# Designing an antibody against ribosomal protein bL27

The target is bL27, a protein of the large subunit of the bacterial ribosome. The site spans strands and loops, combining hydrophobic side chains with charged ones and exposed backbone.

Target sequence: MAHKKGQGASRNGRDSESKRLGLKVGAGQRVSTGSILVRQRGTKWHPAVNVGRGKDDTLFALVDGIVVMKKTDRTYVSVIPQA

Starting antibody Fv: VH: DVQLQESGPSLVKPSQTLSLTCSVTGDSITGNVWSWIRKFPGNRLEYMGYVFDSDSEYYNPSLKSRISITRDTSKNQYYLDLNSVTTEDTATYYCANNGRGYWGQGTLVTVSA VL: DIVLTQSPATLSVTPGNSVSLSCRASQSVYDYLHWYQQKSHESPRLLIKYATSRMSGIPSRFSGSGSGTDFTLSINSVETEDFGMYFCQQLYKLPFTFGGGTKLEIK

This is the structural model for those sequences.
Amino acid sequence: MAHKKGQGASRNGRDSESKRLGLKVGAGQRVSTGSILVRQRGTKWHPAVNVGRGKDDTLFALVDGIVVMKKTDRTYVSVIPQA
Amino acid sequence: DVQLQESGPSLVKPSQTLSLTCSVTGDSITGNVWSWIRKFPGNRLEYMGYVFDSDSEYYNPSLKSRISITRDTSKNQYYLDLNSVTTEDTATYYCANNGRGYWGQGTLVTVSA
Amino acid sequence: DIVLTQSPATLSVTPGNSVSLSCRASQSVYDYLHWYQQKSHESPRLLIKYATSRMSGIPSRFSGSGSGTDFTLSINSVETEDFGMYFCQQLYKLPFTFGGGTKLEIK
Repeated sequence: MAHKKGQGASRNGRDSESKRLGLKVGAGQRVSTGSILVRQRGTKWHPAVNVGRGKDDTLFALVDGIVVMKKTDRTYVSVIPQA
Repeated sequence: DVQLQESGPSLVKPSQTLSLTCSVTGDSITGNVWSWIRKFPGNRLEYMGYVFDSDSEYYNPSLKSRISITRDTSKNQYYLDLNSVTTEDTATYYCANNGRGYWGQGTLVTVSA
Repeated sequence: DIVLTQSPATLSVTPGNSVSLSCRASQSVYDYLHWYQQKSHESPRLLIKYATSRMSGIPSRFSGSGSGTDFTLSINSVETEDFGMYFCQQLYKLPFTFGGGTKLEIK
């Protein structure tokens, strides 16, 4: 009785933009060079150690490592070596 | 297996633009960070910069006003343009993916009148 | 720019003996350090990524150690194919700079 059935109608047309944008990885997740970390318009998340920023404000890993997020005055995304 | 191969002129005159191509086979260049690195006579290596998706690049500040790195995903190639070269730009030029340890064979470019 | 200082500049060794090559950074690069081998007329070959992780296909006689500012590449029982240049590269801050290299040569 308690199923995930019945969600389908809410997916068409209204969640497409939010599914494309946003955080693509979690803190503590292992990533490789070139991994997309955040798709955003503007800089809700900011690049820190070993995170590149594209002209469209996409954040991506410059090296292999573990995603770390730190909030100070802004939310910063870093990639650090193995935990 | 991923392979990188540099191509372009081996001799360039001072004040001209050095233009090189890196051809990548065995993987798509999309979603990866692609670099140019050069080795001067005397074995000094210099990181020149990278390109990621067409919206993203980095250039070493020592080269910023002279360097451009671009790519063409339909050809699976990326490119180096270095403007206004001098004899001090004589080096072996490598394309590379440093995170994955792939390097091209290298191409010697001599800048001479 | 982060400066990497490799020592010694040249290291002469008899095959079968073990050696250690040093790379020191001007500031902490944590574990973001690669070791490369470059033989005459070849491209650089990544041996050790991120200070200690040996690449697939690299013989177990190669090992990396250290973190922060002091790094070592060790070669246990050097073989004749090991002679050539060795470079370190830091991947902590752009530009991703290289050391000046150590030449490993037959004694």

Heavy-chain residues are marked H: and light-chain residues L:, each numbered sequentially; unprefixed residues belong to the target. All structures and outcomes here are computed, with nothing measured at the bench. Each trial mutates the best design so far, called the parent.

## Trial 1

What happens with histidine in place of H:Phe52, in CDR-H2?

Result: The mutation is predicted to be tolerated, and the parent stays. Phenylalanine rests against Gly34, Ile36 and Phe60. Histidine gives up Ile36 but hydrogen-bonds to the Gly34 backbone, while H:Ser54, H:Ser56 and L:Tyr32 gain contacts. The gains may offset the loss.

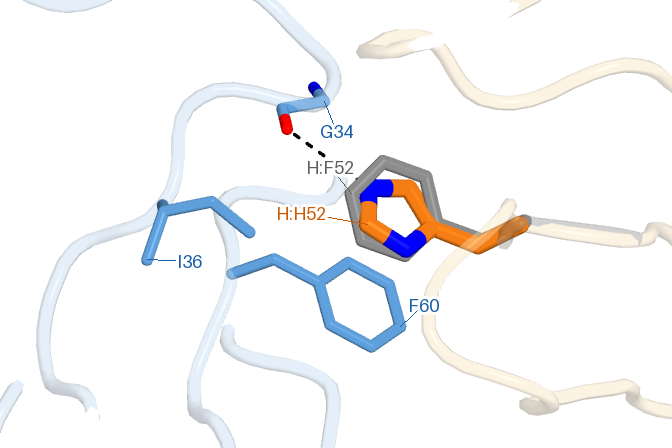
Histidine in place of H:Phe52 near Gly34, Ile36 and Phe60, with the old side chain gray, the new one orange and target residues blue. Each close-up shows one of several predicted models, with close polar atoms joined by dashes; a bond that most other predictions lack is treated as absent in the text.

## Trial 2

What about proline in place of H:Arg100, in CDR-H3, with phenylalanine in place of L:Tyr32, in CDR-L1?

Result: The pair underperforms in silico and is dropped. The arginine only grazes Ser32 and Thr33, whereas the tyrosine contacts Asn50, Val63, Ile80 and Pro81 and hydrogen-bonds to the backbone of Val79 and Ile80. The variant cannot be placed reliably. Losing the hydroxyl or stiffening CDR-H3 could be responsible.

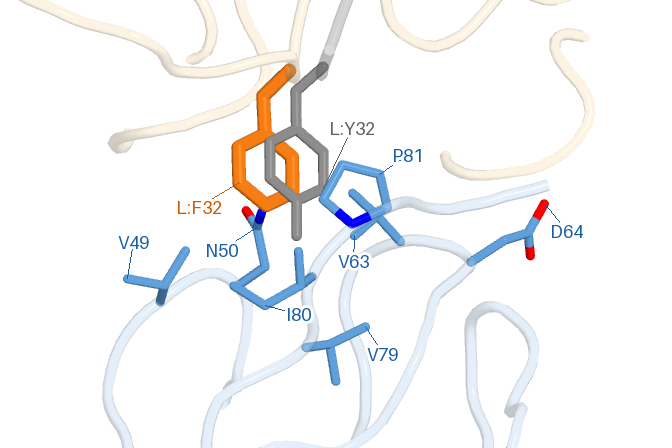
Phenylalanine in place of L:Tyr32, with Asn50, Val63, Val79, Ile80 and Pro81.

## Trial 3

How does arginine fare in place of L:Leu91, in CDR-L3?

Result: It is predicted to be severely damaging and is discarded. Leucine lies against Val63, and its backbone hydrogen-bonds to Asn50. Arginine leaves the binding arrangement uncertain; a long, charged side chain probably suits this hydrophobic spot poorly.

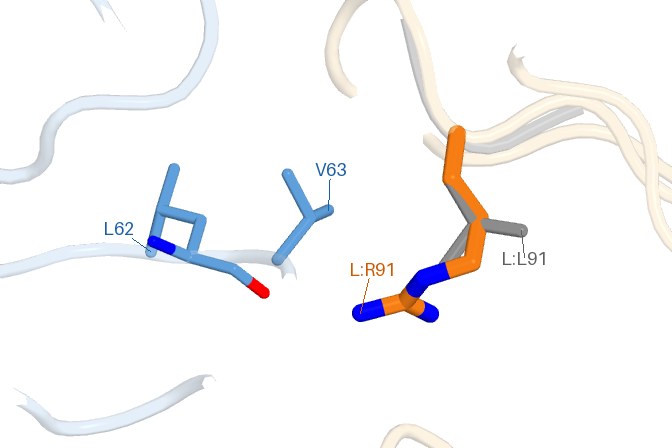
Arginine in place of L:Leu91, overlaid on the parent's pose beside Leu62 and Val63.

## Trial 4

What follows from valine in place of H:Ser54, in CDR-H2?

Result: Valine outperforms serine in silico, and this design becomes the parent. Serine has no consistent contact. Valine nestles against Gly54, Thr58 and Phe60 and forms a backbone-to-backbone hydrogen bond with Lys55, while H:Ser56 gains one to the Arg53 backbone. The branched, nonpolar side chain plausibly seats the loop against the target.

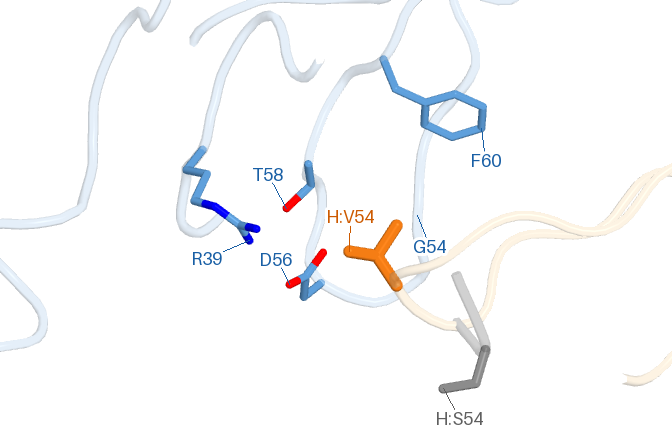
Valine in place of H:Ser54, with Gly54, Asp56, Thr58 and Phe60.

## Trial 5

With H:Val54 present, what does histidine do in place of H:Phe52?

Result: Again it is predicted to be tolerated, with no advantage, so phenylalanine stays. The Ile36 contact is once more traded for a hydrogen bond to the Gly34 backbone. Either ring appears able to cover Gly34 and Phe60.

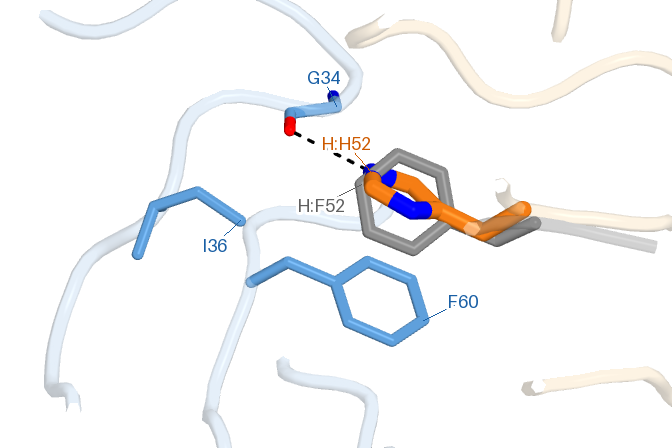
Histidine in place of H:Phe52, beside Gly34, Ile36 and Phe60.

## Trial 6

What is the effect of glycine in place of L:Leu91?

Result: The variant underperforms badly in silico and is set aside. No dependable arrangement emerges. Glycine could still offer a backbone hydrogen bond to Asn50, but it has no side chain to meet Val63 and may loosen the loop.

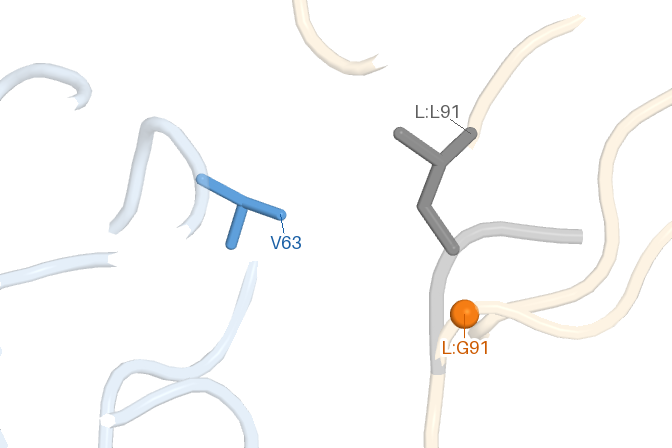
Glycine in place of L:Leu91, next to Val63.

## Trial 7

And glycine in place of L:Leu94, also in CDR-L3?

Result: This is predicted to be highly damaging, so leucine remains. Its faint contact with Leu62 disappears, H:Val54 loses Gly54, and L:Tyr32 gains a hydrogen bond to Asn50. These small shifts hardly explain the outcome; leucine may help hold the loop's shape.

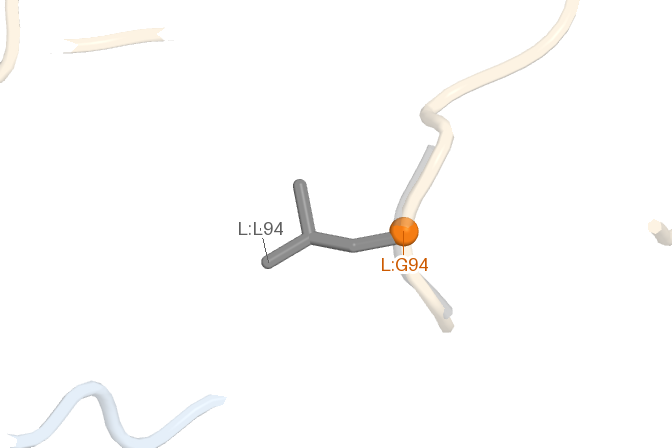
Glycine in place of L:Leu94, with no target residue near enough to draw.

## Trial 8

What comes of asparagine in place of H:Asp55, in CDR-H2?

Result: Asparagine underperforms in silico and is not kept. Both residues lie against Lys55, so the contacts do not distinguish them. Aspartate's negative charge may complement the lysine, even without a modelled salt bridge.

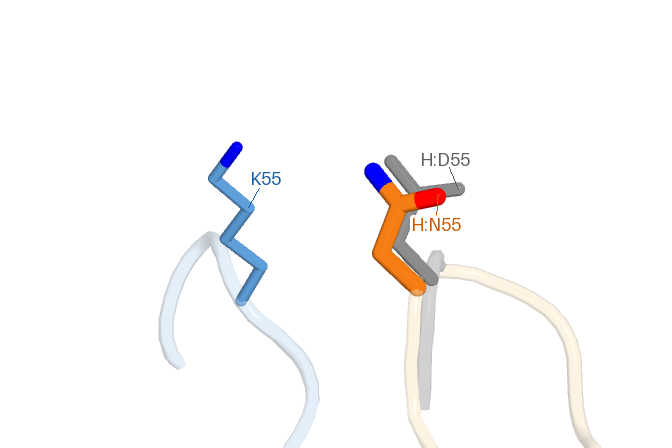
Asparagine in place of H:Asp55, beside Lys55.

## Trial 9

How does isoleucine in place of H:Phe52 combine with asparagine in place of L:Leu91?

Result: Together they are predicted to be very damaging, and neither is retained. The ring covering Gly34, Ile36 and Phe60 goes, as does the leucine against Val63, and the complex has no trustworthy model. Earlier trials cast suspicion on the loss of leucine, but the two effects cannot be separated.

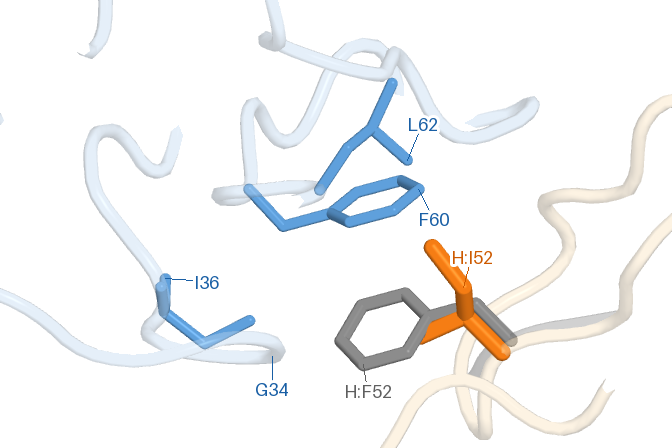
Isoleucine in place of H:Phe52, overlaid on the parent's pose near Gly34, Ile36, Phe60 and Leu62.

## Trial 10

What happens with glycine in place of H:Ser56, in CDR-H2, and serine in place of L:Asp31, in CDR-L1?

Result: The combination is predicted to be advantageous and becomes the parent. H:Ser56 hydrogen-bonds to the Arg53 backbone and contacts Phe60; glycine merely brushes Arg53, Gly54 and Phe60. L:Ser31 meets Pro81 just as aspartate does, and H:Val33 loses Phe60. The contacts do not account for the gain, and neither mutation can be credited alone.

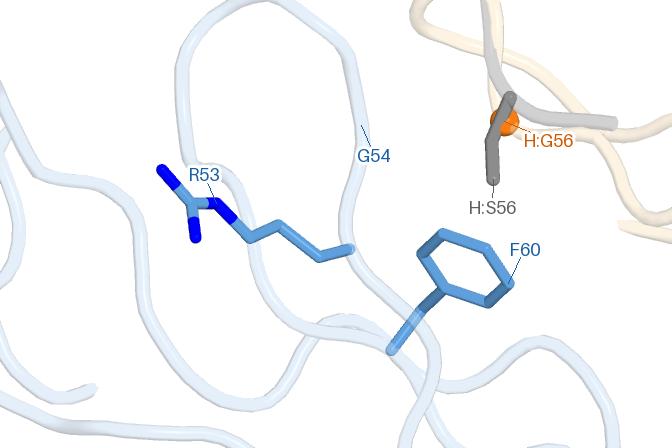
Glycine in place of H:Ser56, with Arg53, Gly54 and Phe60.

## Trial 11

What does lysine do in place of H:Asn32, in CDR-H1?

Result: It outperforms the parent in silico and is carried forward. Neither residue touches the target consistently, and neighbouring H:Val33 loses a contact with Thr33. Any benefit is presumably indirect, perhaps through loop shape or charge.

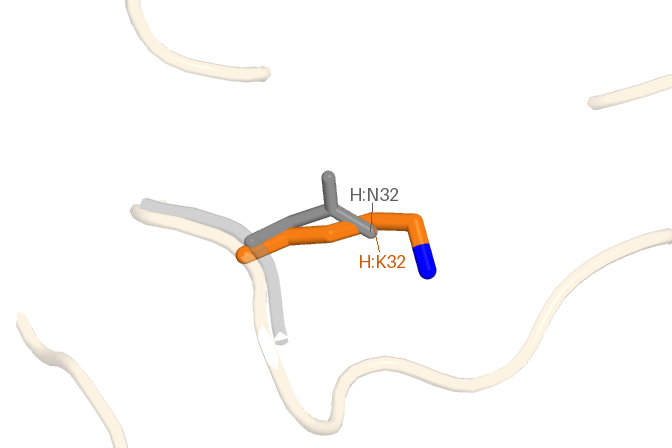
Lysine in place of H:Asn32, with no target residue within drawing range.

## Trial 12

What about glutamine in place of L:Tyr32, with tyrosine in place of L:Leu91?

Result: This variant heavily underperforms in silico and is rejected. In the parent, L:Tyr32 contacts Val63, Ile80 and Pro81 and hydrogen-bonds to the backbone of Asp64 and Ile80, while L:Leu91 also meets Val63. The variant's position is unresolved. Either removing one ring or crowding in another could disturb this patch.

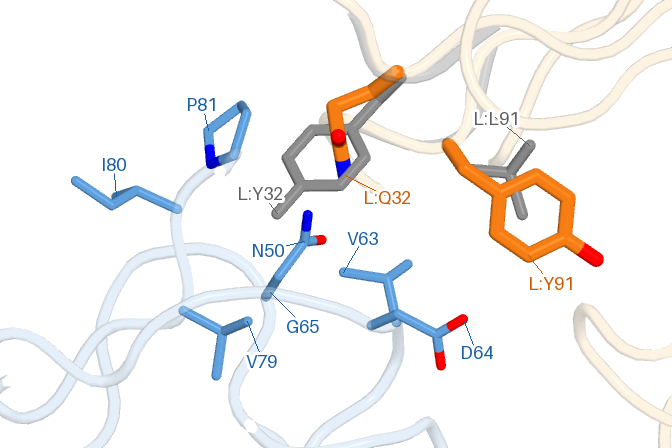
Glutamine in place of L:Tyr32 and tyrosine in place of L:Leu91, overlaid on the parent's pose near Asn50, Val63, Ile80 and Pro81.

## Trial 13

How does CDR-H2 respond to proline in place of H:Val54 and arginine in place of H:Gly56?

Result: The pair is predicted to be deeply damaging, and the parent stands. Valine now contacts Gly54, Asp56 and Thr58 and keeps its backbone bond with Lys55, while glycine skims the surface. The variant cannot be docked with any certainty. Proline restricts the backbone and lacks an amide hydrogen, and arginine adds bulk and positive charge near Arg53; either might be the cause.

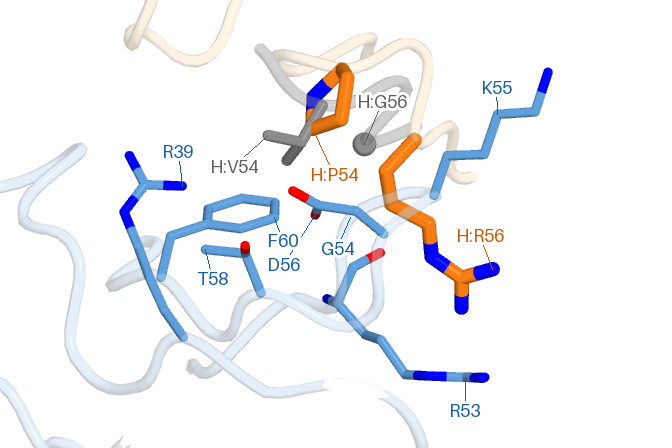
Proline in place of H:Val54 and arginine in place of H:Gly56, with Arg53, Gly54, Lys55, Thr58 and Phe60.

## Trial 14

What follows from histidine in place of L:Phe96, in CDR-L3?

Result: The mutation is predicted to be tolerated but is not adopted. Phenylalanine's contact with Leu62 gives way to a light touch on Asn50. H:Arg100 gains a salt bridge with Asp64, which may compensate.

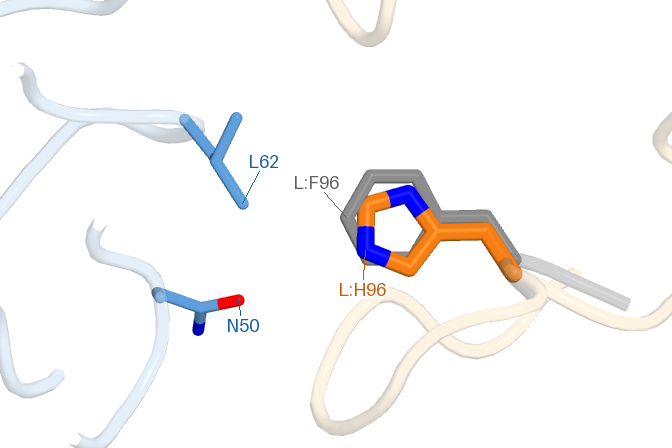
Histidine in place of L:Phe96, near Asn50 and Leu62.

## Trial 15

What is the effect of isoleucine in place of L:Tyr32?

Result: Isoleucine underperforms by a wide margin in silico, so tyrosine stays. Only the Pro81 contact survives; Val63, Ile80 and the backbone hydrogen bonds are lost. L:Leu91 also loses Asn50 and Val63, although L:Tyr50 gains Pro81. Tyrosine's reach and hydroxyl seem to anchor its neighbours too.

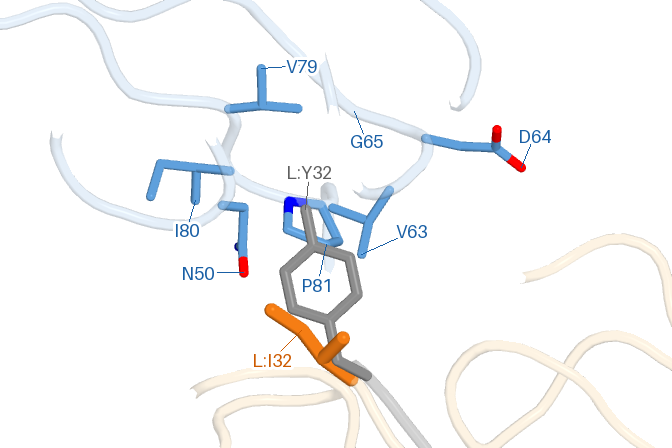
Isoleucine in place of L:Tyr32, with Val63, Asp64, Ile80 and Pro81.

## What does this target want from a binder?

The best design comes from trial 11 and carries H:Lys32, H:Val54, H:Gly56 and L:Ser31. It far outperforms the start in silico, with a confidently predicted interface.

Final sequence: VH: DVQLQESGPSLVKPSQTLSLTCSVTGDSITGKVWSWIRKFPGNRLEYMGYVFDVDGEYYNPSLKSRISITRDTSKNQYYLDLNSVTTEDTATYYCANNGRGYWGQGTLVTVSA VL: DIVLTQSPATLSVTPGNSVSLSCRASQSVYSYLHWYQQKSHESPRLLIKYATSRMSGIPSRFSGSGSGTDFTLSINSVETEDFGMYFCQQLYKLPFTFGGGTKLEIK

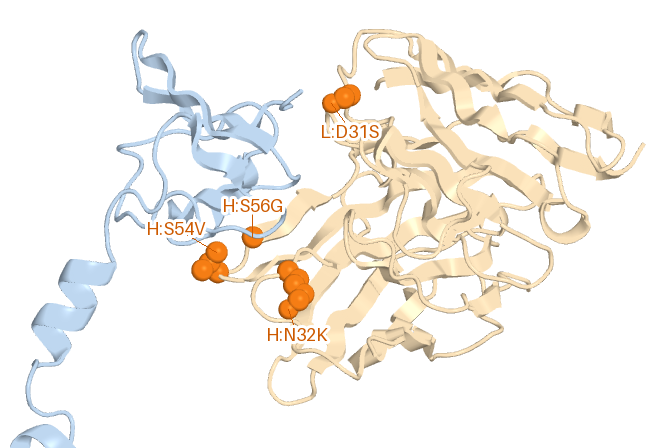
The final complex, with the target pale blue, the binder pale orange and side chains that differ from the start as orange spheres.

On the light chain, the predictions favor L:Tyr32, whose ring and hydroxyl engage the surface and backbone around Val63 and Ile80, and L:Leu91, a medium-sized hydrophobic residue beside Val63. L:Tyr50 also hydrogen-bonds to Asp64, though it is never varied.

On the heavy chain, they favor a phenylalanine or histidine ring at H:52 over Gly34 and Phe60, a small branched hydrophobe at H:54 near Thr58, and an acidic H:55 beside Lys55. H:Tyr50, also unvaried, covers Phe60 and Leu62. H:Lys32 and the pairing of H:Gly56 with L:Ser31 are favored for reasons the contacts leave open.

The predictions argue against replacing L:Tyr32 or L:Leu91, placing glycine at L:94, neutralizing H:Asp55, or combining proline at H:54 with arginine at H:56.